# Antibody substitutions at a helical face of a YCII-related domain protein

The target was a YCII-related domain protein from unclassified Syntrophaceae, and the sequence used may represent a single domain. The site consisted of an exposed helix, the loop following it and part of a second helix.

Target sequence: MVIITSRYTKPLEVIDSLLAEHRAFLAEHYRQSKFIVSGPQNPRVGGAILATVGIDEAREIMKKDPFTVHGAAEYSFIEFTPGSHDPRFACFLK

Starting antibody Fv: VH: EVQLLESGGGLEQPGGSLRLSCVVSGFTVSSKEMNWVRQAPGKGLEWVAIIGDNGDRKYHADSVKGRFTISRDDSKNTLFLQMNNLRAEDTAVYYCTTRPDLSSSDGEDFWGQGTLVTVSS VL: DIVMTQSPLSLPVSPGEPASISCRSTQSLLYLELNLVDWYLQKPGQSPQLLIYLNSKRASGVPDRFSGSGSGTYFTLKISRVEAEDFGVYYCVQALLRELTFGQGTKLEIK

Modelled complex:
Amino acid sequence: MVIITSRYTKPLEVIDSLLAEHRAFLAEHYRQSKFIVSGPQNPRVGGAILATVGIDEAREIMKKDPFTVHGAAEYSFIEFTPGSHDPRFACFLK
Amino acid sequence: EVQLLESGGGLEQPGGSLRLSCVVSGFTVSSKEMNWVRQAPGKGLEWVAIIGDNGDRKYHADSVKGRFTISRDDSKNTLFLQMNNLRAEDTAVYYCTTRPDLSSSDGEDFWGQGTLVTVSS
Amino acid sequence: DIVMTQSPLSLPVSPGEPASISCRSTQSLLYLELNLVDWYLQKPGQSPQLLIYLNSKRASGVPDRFSGSGSGTYFTLKISRVEAEDFGVYYCVQALLRELTFGQGTKLEIK
Repeated sequence: MVIITSRYTKPLEVIDSLLAEHRAFLAEHYRQSKFIVSGPQNPRVGGAILATVGIDEAREIMKKDPFTVHGAAEYSFIEFTPGSHDPRFACFLK
Repeated sequence: EVQLLESGGGLEQPGGSLRLSCVVSGFTVSSKEMNWVRQAPGKGLEWVAIIGDNGDRKYHADSVKGRFTISRDDSKNTLFLQMNNLRAEDTAVYYCTTRPDLSSSDGEDFWGQGTLVTVSS
Repeated sequence: DIVMTQSPLSLPVSPGEPASISCRSTQSLLYLELNLVDWYLQKPGQSPQLLIYLNSKRASGVPDRFSGSGSGTYFTLKISRVEAEDFGVYYCVQALLRELTFGQGTKLEIK
């Protein structure tokens, strides 16, 4: 499982202009059950994604993100093994 | 330059088995989700099965679950459909296909020409 | 499960006339501000081909006489002027879930 974080490298106006394409990218990976949850950081300096895939696959996936394609964000990856979880979260660990 | 070429269709009796193949050229079979979709004569399209690009996730339509198995061989760049315990209602043209990938924004899908399976007693 | 219901099932039209095909889903296809419906055309003797994805985006090489619209559970494919190459069977497809769910098809045929 991978925690993916981003830092925006362009103004929020550029990020906002890419949101529709970014949402299509997210929708594809939710549909494939590769992403669990995503959203902007507080404060809005980047975003976060929780992914079900391994770190090498997560890196390949994020190359397709419109923010990456347009040079608007940089990503960091933390891979971890789920050791424990809320029982309601079990459906994401299969 | 992209081609999906189905084969392995034919005539079979109820309860019999067939294995369909789809040879892929122009992309690596592990780079995309791959589907089988069928069309009974004079009927509409029916989804049969999907395999994820990493090969871990396989899903089958309820009408074929337990009888059909989607698989692939990455070394041969080939998608398969193993069809067991065939029924008359499995008679159809079987297509291998891809979906539009929303992350690529290219708006393309690929379909083979199809292979006919006829199940008749 | 999502059911996709098309109307009409047969649409006779003369070349040069407009055509409109509707598709209704049993669940909302609105997700992340996107309407996750695709449209396909199957010409006689051919494999299906993608026309419209994400409700309103034309696939590569698709002429601008084709347009998609709608939101949530109700979607429309319009052809502003039907051409000879447009006859065949049109399918709507939900793109929300992993499995493909096709509508029954609408046969666009010469009046």

Heavy- and light-chain residues carry the prefixes H: and L:, and unprefixed residues belong to the target. Numbering is sequential along each chain. All structures were predicted and all outcomes computed from their interfaces; nothing was measured. Each round modified the running best and was compared with it.

## CDR-H2 and the interface margins

Round 1 combined H:D53T, L:E33D and L:L100M. H:Asp53 had formed a salt bridge with Lys34 while lying near the like-charged Glu57. L:Glu33 had paired with Arg23, and L:Leu100 had no consistent contact. The modelled interface improved, and this design became the running best. H:Thr53 hydrogen-bonded to Lys34, and L:Asp33 kept the salt bridge. New hydrogen bonds joined H:Asn54 to Glu57 and the H:Pro100 backbone to Arg31, although H:Glu33 lost its salt bridge with Arg31. Relief of repulsion near Glu57 was a plausible contributor, but no substitution was tested alone.

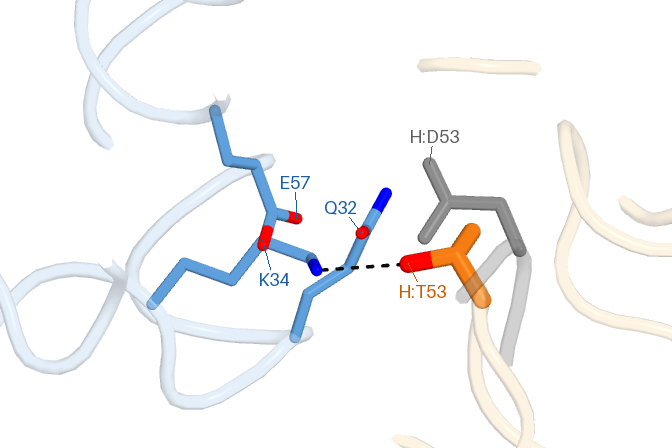
H:D53T with Gln32, Lys34 and Glu57, showing the old side chain in gray, the new in orange and target residues in blue. Dashes in these pictures mark polar contacts in a single prediction; some don't hold up in repeat predictions, and the text doesn't count them.

Round 2 introduced H:D106T, L:L30V and L:L97R. Of the original residues, only L:Leu97 reached the target, grazing Arg31. The ranking was essentially unchanged, and the running best was kept. L:Arg97 remained marginal and the other two stayed clear, which probably explained the tolerance. The H:Asn54 hydrogen bond disappeared without evident cost.

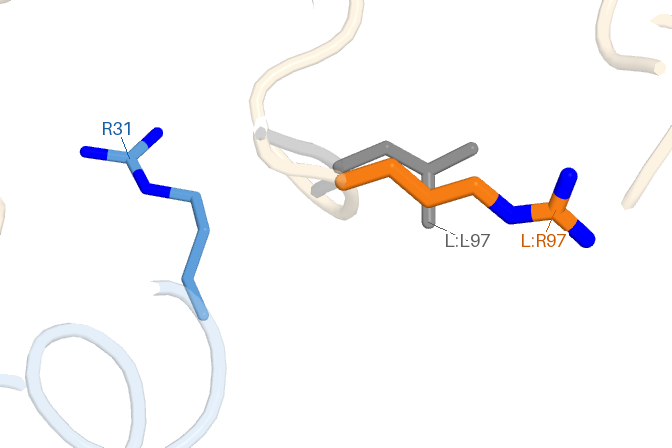
L:L97R beside Arg31.

## CDR-H3 and the end of the helix

Round 3 tested H:L102K, H:S103F and L:L97D. H:Leu102 had rested against Ala27, Glu28 and Arg31, with a backbone hydrogen bond to Glu28. H:Ser103 had contacted Phe25, and L:Leu97 had brushed Arg31. The design ranked far lower, and no reliable complex was predicted. Replacing a well-seated leucine with a charge, or crowding the helix with phenylalanine, may have been responsible.

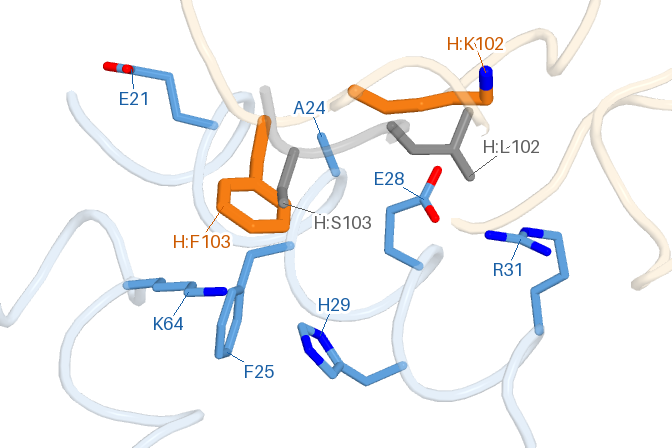
H:L102K and H:S103F with Ala24, Phe25, Glu28 and Arg31.

In round 4, H:E33Y, L:L34W and L:R98T were made together. H:Glu33 had touched Gln32 near Glu28, L:Leu34 had lain against Ala24, and L:Arg98 had contacted Gln32 and hydrogen-bonded to its backbone. This was a much poorer predicted binder, with no dependable placement on the target. The aromatic rings may have been too bulky, and threonine was probably too short to replace arginine.

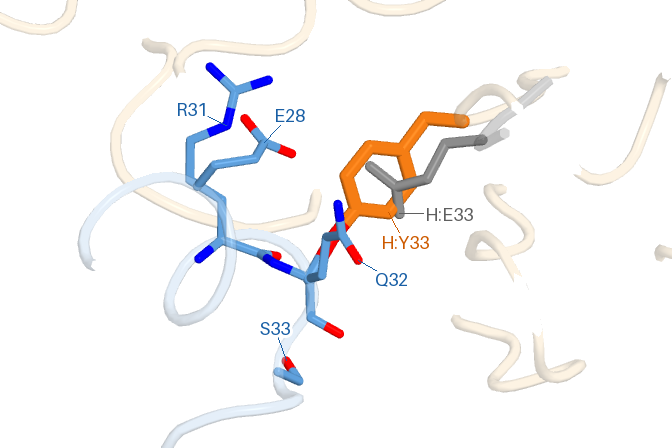
H:E33Y with Glu28, Arg31 and Gln32.

## Light-chain contacts along the helix

Round 5 comprised H:N54S, L:L32A and L:R98Q. H:Asn54 had bonded to Glu57, L:Leu32 had spanned Arg23, Ala27 and Tyr30, and L:Arg98 had held the Gln32 backbone. The modelled interface deteriorated. H:Ser54 lost contact, L:Ala32 reached only Arg23, and L:Gln98 settled against Arg31 without the hydrogen bond. Since the Glu57 bond had seemed dispensable, the light-chain losses were the likelier cause.

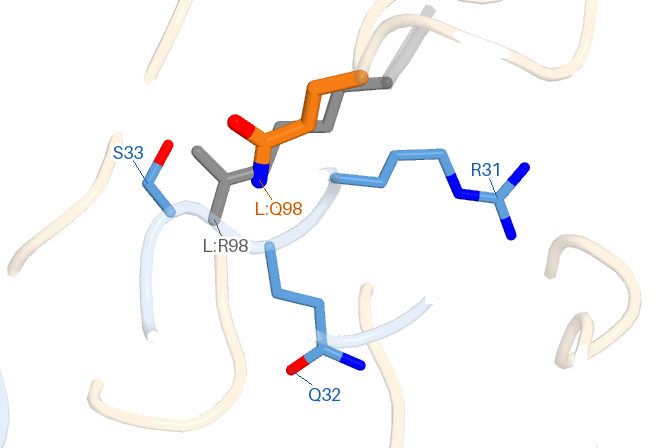
L:R98Q with Arg31, Gln32 and Ser33.

Round 6 repeated L:L32A and L:R98Q, again replacing the residues at Ala27 and Gln32, and added L:L97R at the fringe of Arg31. It too ranked lower. L:Ala32 scarcely reached Arg23, L:Gln98 touched Gln32 without bonding to it, and L:Arg97 stayed peripheral. The recurrence implicated the shared pair without distinguishing between them.

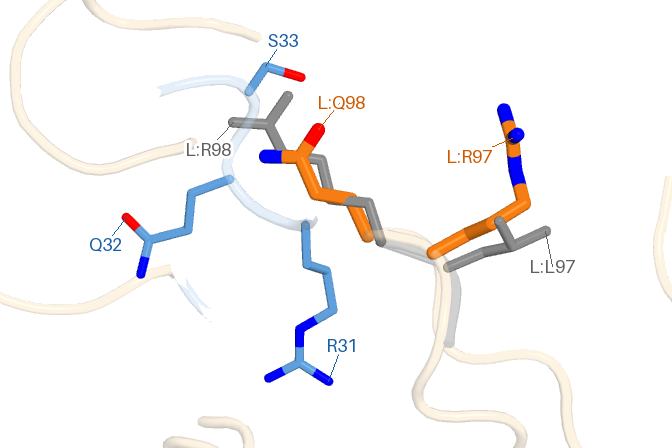
L:R98Q and L:L97R with Arg31, Gln32 and Ser33.

## Around Arg31 and Arg23

Round 7 brought in H:R99Y, L:L34V and L:L96Y. H:Arg99 had lain against Arg31 despite their like charges, L:Leu34 had contacted Ala24, and L:Leu96 had skimmed Arg31. A large deterioration followed, and the antibody shifted on the target. H:Tyr99 still met Arg31, but L:Val34 moved to Ala20 and Arg23. L:Tyr96 reached Ala24 and Glu28 and made a backbone hydrogen bond to Arg31. The new contacts apparently did not compensate for displacing CDR-H3, where H:Pro100 lost Arg31 and H:Asp101 lost Glu28.

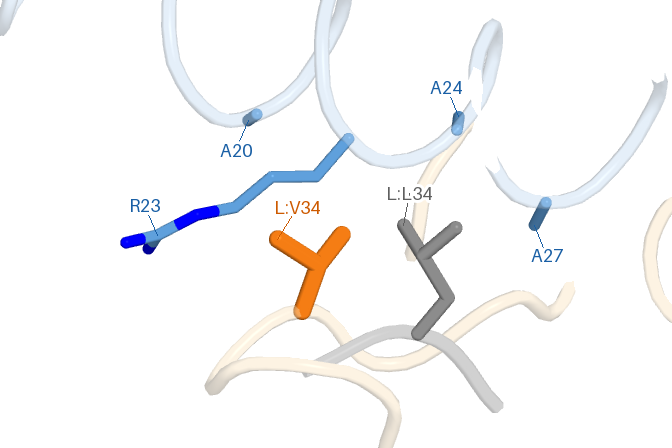
L:L34V with Ala20, Arg23, Ala24 and Ala27.

Round 8 applied H:R99T, L:D33E and L:A95S. H:Arg99 had adjoined Arg31, L:Asp33 had paired with Arg23, and the L:Ala95 backbone had bonded to Arg31. The variant ranked far lower and could not be positioned with confidence. Glutamate at L:33 had been accommodated in the starting design, so disturbance around Arg31 seemed the likelier explanation.

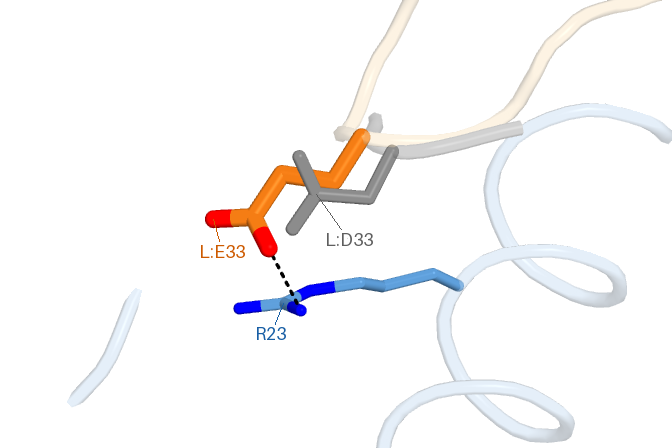
L:D33E beside Arg23.

In round 9, H:R99T was joined by L:L32A and L:A59F. These replaced the arginine beside Arg31, the leucine across Arg23, Ala27 and Tyr30, and an alanine outside the interface. The result was a far poorer predicted binder whose binding mode was unresolved. L:L32A had accompanied milder declines earlier, which suggested an added cost from H:R99T, though L:A59F could not be excluded.

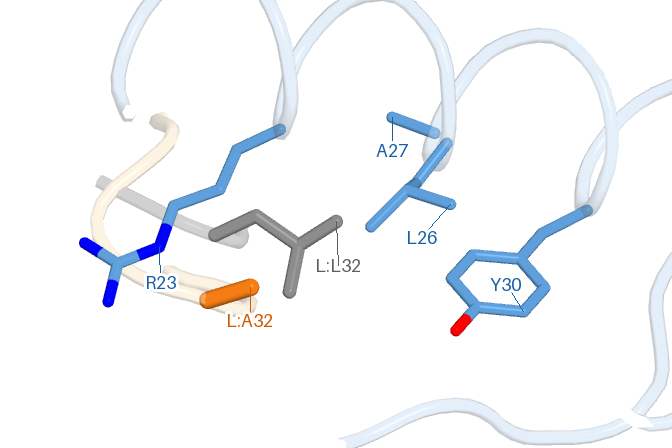
L:L32A with Arg23, Leu26, Ala27 and Tyr30.

Round 10 examined H:E33K, L:L32P and L:L96V. H:Glu33 had sat against Gln32 near the like-charged Glu28, L:Leu32 had covered Arg23, Ala27 and Tyr30, and L:Leu96 had grazed Arg31. The modelled interface deteriorated sharply. H:Lys33 gained a salt bridge with Glu28, and L:Val96 remained marginal, but L:Pro32 retained only Arg23. The hydrogen bonds from H:Thr53, H:Asn54 and L:Arg98 also vanished. The favorable charge pair was apparently outweighed by these losses.

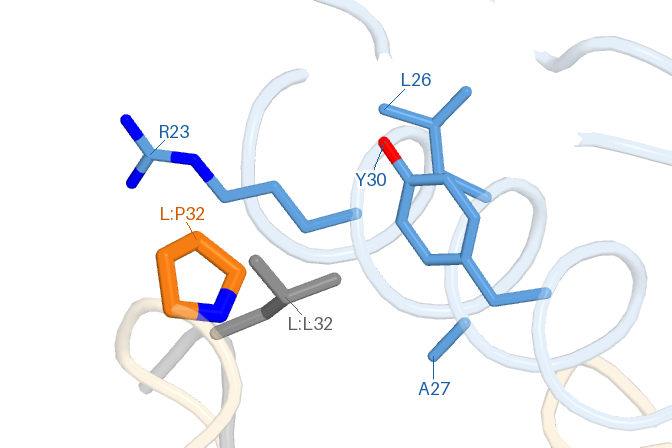
L:L32P with Arg23, Leu26, Ala27 and Tyr30.

## The surface around Ala27

Round 11 consisted of H:L102A, L:L32N and L:L97I, replacing both leucines that met Ala27 and the one bordering Arg31. The design ranked lower. H:Ala102 kept only its backbone bond to Glu28, L:Asn32 touched only Arg23, and L:Ile97 stayed peripheral. H:Glu33 regained its salt bridge with Arg31, which lost its bonds to the H:Pro100 and L:Ala95 backbones. Reduced nonpolar coverage of the helix probably contributed.

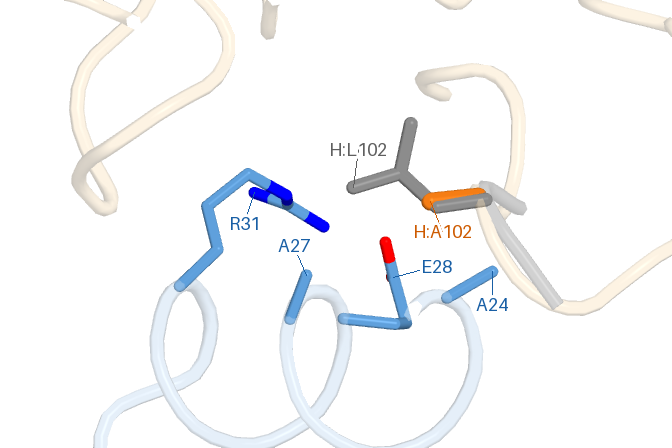
H:L102A with Ala24, Ala27, Glu28 and Arg31.

The substitutions of round 12 were H:L102Q, L:D33E and L:L96M, at residues that had respectively covered Ala27, Glu28 and Arg31, paired with Arg23, and brushed Arg31. This was a poorer predicted binder. The light-chain replacements preserved their contacts, whereas H:Gln102 kept only the backbone bond. Arg31 again exchanged its backbone partners for H:Glu33, suggesting that H:Leu102 helped to position it.

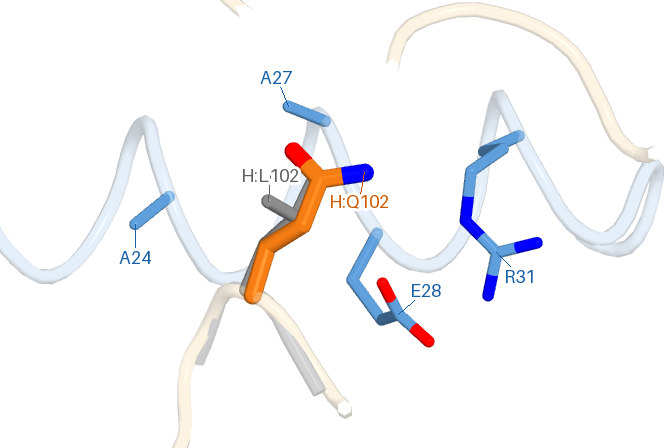
H:L102Q with Ala24, Ala27, Glu28 and Arg31.

## Opposite ends of the site

Round 13 combined H:N54K, L:D33E and L:L34G, at residues that had engaged Glu57, Arg23 and Ala24, respectively. The ranking fell steeply. H:Lys54 only grazed Lys34 and Glu57, L:Glu33 lost the salt bridge, and L:Gly34 made no lasting contact. H:Ser103 and L:Arg98 also disengaged. Because L:Glu33 had paired with Arg23 in other designs, the neighboring glycine may have loosened CDR-L1.

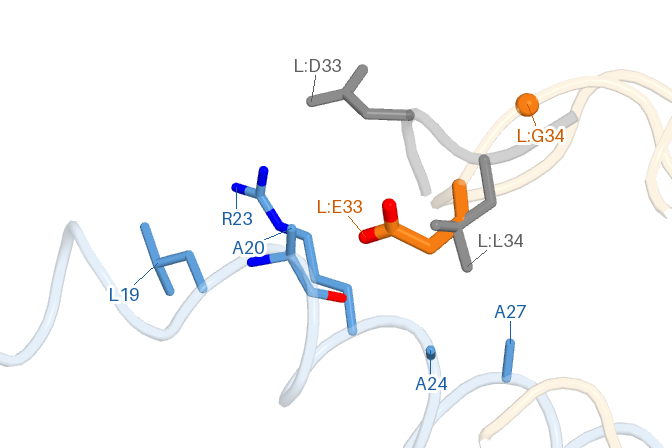
L:D33E and L:L34G with Ala20, Arg23, Ala24 and Ala27.

Round 14 introduced H:T53Q, L:A95Y and L:L97E. H:Thr53 had bonded to Lys34, the L:Ala95 backbone had bonded to Arg31, and L:Leu97 had lain at the edge of that arginine. The variant ranked far lower, with no trustworthy complex. Tyrosine may have crowded Arg31, but there were no contacts from which to confirm this.

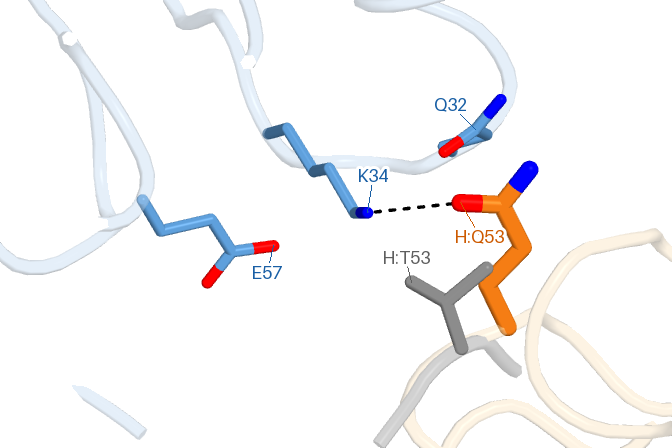
H:T53Q with Gln32, Lys34 and Glu57.

## CDR-H3 and the flanking loops

Round 15 placed H:R99F, H:D101N and H:L102S in CDR-H3. H:Arg99 and H:Asp101 had contacted the like-charged Arg31 and Glu28, respectively, and H:Leu102 had touched both, along with Ala27. The design was a much poorer predicted binder, and its placement was uncertain. Any relief of repulsion was presumably outweighed by lost packing or an altered loop shape.

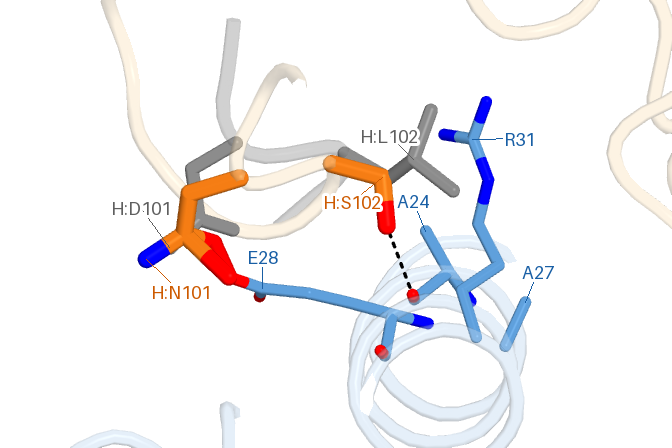
H:D101N and H:L102S with Ala24, Ala27, Glu28 and Arg31.

Round 16 tested L:Y31I, L:L32M and L:L97N. L:Tyr31 and L:Leu32 had both contacted Ala27 and Tyr30, the leucine also reaching Arg23, while L:Leu97 had skimmed Arg31. The design ranked about level with the running best, which was retained. L:Ile31 only brushed Tyr30, L:Asn97 stayed marginal, and the H:Asn54 and L:Arg98 contacts were lost. L:Met32, however, covered Arg23, Leu26, Ala27 and Tyr30, so its long nonpolar side chain may have compensated.

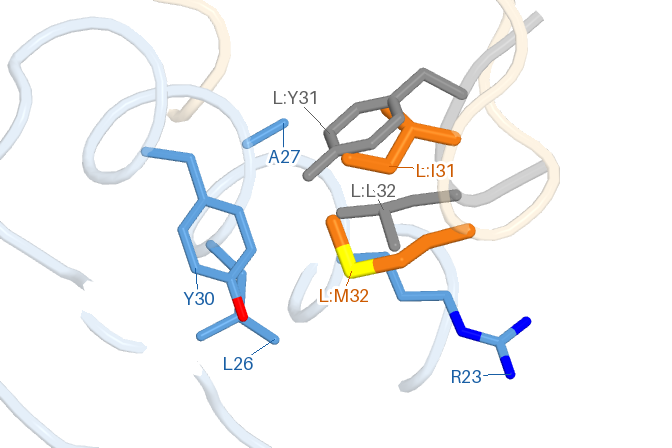
L:Y31I and L:L32M with Arg23, Leu26, Ala27 and Tyr30.

Round 17 comprised H:D56W, L:L54I and L:L96E. H:Asp56 had made no regular contact, while L:Leu54 and L:Leu96 had lightly touched Ala24 and Arg31, respectively. The modelled interface deteriorated. H:Trp56 reached Lys94, L:Ile54 withdrew, and L:Glu96 only grazed Arg31. The new peripheral contact apparently did not offset losses that included the L:Ala95 bond to Arg31 and the L:Leu32 contact with Arg23.

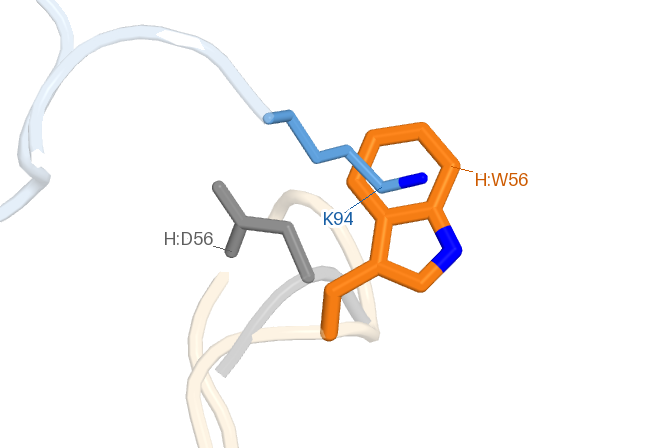
H:D56W beside Lys94, with the previous antibody superimposed on the new pose.

Round 18 brought together L:L30V, L:Y31F and L:L97R. L:Leu30 had been clear of the target, L:Tyr31 had rested on Ala27 and Tyr30, and L:Leu97 had bordered Arg31. The design ranked higher and became the running best. L:Phe31 kept the tyrosine's contacts, the other two remained peripheral, and the H:Asn54 bond was lost. L:L30V and L:L97R had been neutral alongside H:D106T in round 2, which pointed to L:Y31F without isolating it. A less polar ring may have suited this patch, but the contacts alone did not explain the gain.

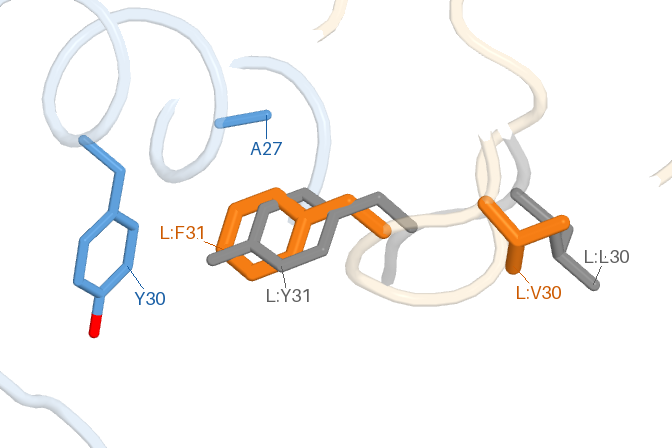
L:Y31F and L:L30V with Ala27 and Tyr30.

## Preferences of the site

The overall best design came from round 18 and carried H:D53T, L:L30V, L:Y31F, L:E33D, L:L97R and L:L100M. It ranked far above the starting antibody and had a confidently predicted interface.

Final antibody Fv: VH: EVQLLESGGGLEQPGGSLRLSCVVSGFTVSSKEMNWVRQAPGKGLEWVAIIGTNGDRKYHADSVKGRFTISRDDSKNTLFLQMNNLRAEDTAVYYCTTRPDLSSSDGEDFWGQGTLVTVSS VL: DIVMTQSPLSLPVSPGEPASISCRSTQSLVFLDLNLVDWYLQKPGQSPQLLIYLNSKRASGVPDRFSGSGSGTYFTLKISRVEAEDFGVYYCVQALRREMTFGQGTKLEIK

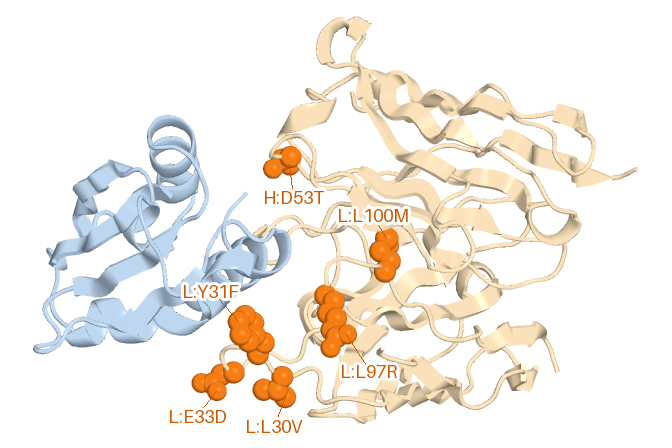
The final complex, with the target in pale blue, the antibody in pale orange and side chains differing from the start as orange spheres.

Although substitutions were always tested in groups, the predictions favored nonpolar coverage of the helix around Ala24, Ala27 and Tyr30. This came from leucine at H:102 and L:34, leucine or possibly methionine at L:32, and phenylalanine at L:31. At the margins they favored an acidic L:33 facing Arg23, a neutral threonine at H:53 facing Lys34, and, less firmly, arginine at L:98 reaching the Gln32 backbone. Arg31 was best accommodated by the H:Pro100 and L:Ala95 backbones, with H:Arg99 alongside. L:97 accepted arginine or asparagine, and the Glu57 hydrogen bond was dispensable.

The predictions disfavored small or polar replacements for the helix-facing leucines and bulky additions at H:33, H:103, L:34, L:95 or L:96. Every design that replaced H:Glu33, H:Arg99 or H:Asp101 ranked far lower, so their proximity to like charges was not in itself a reason to change them.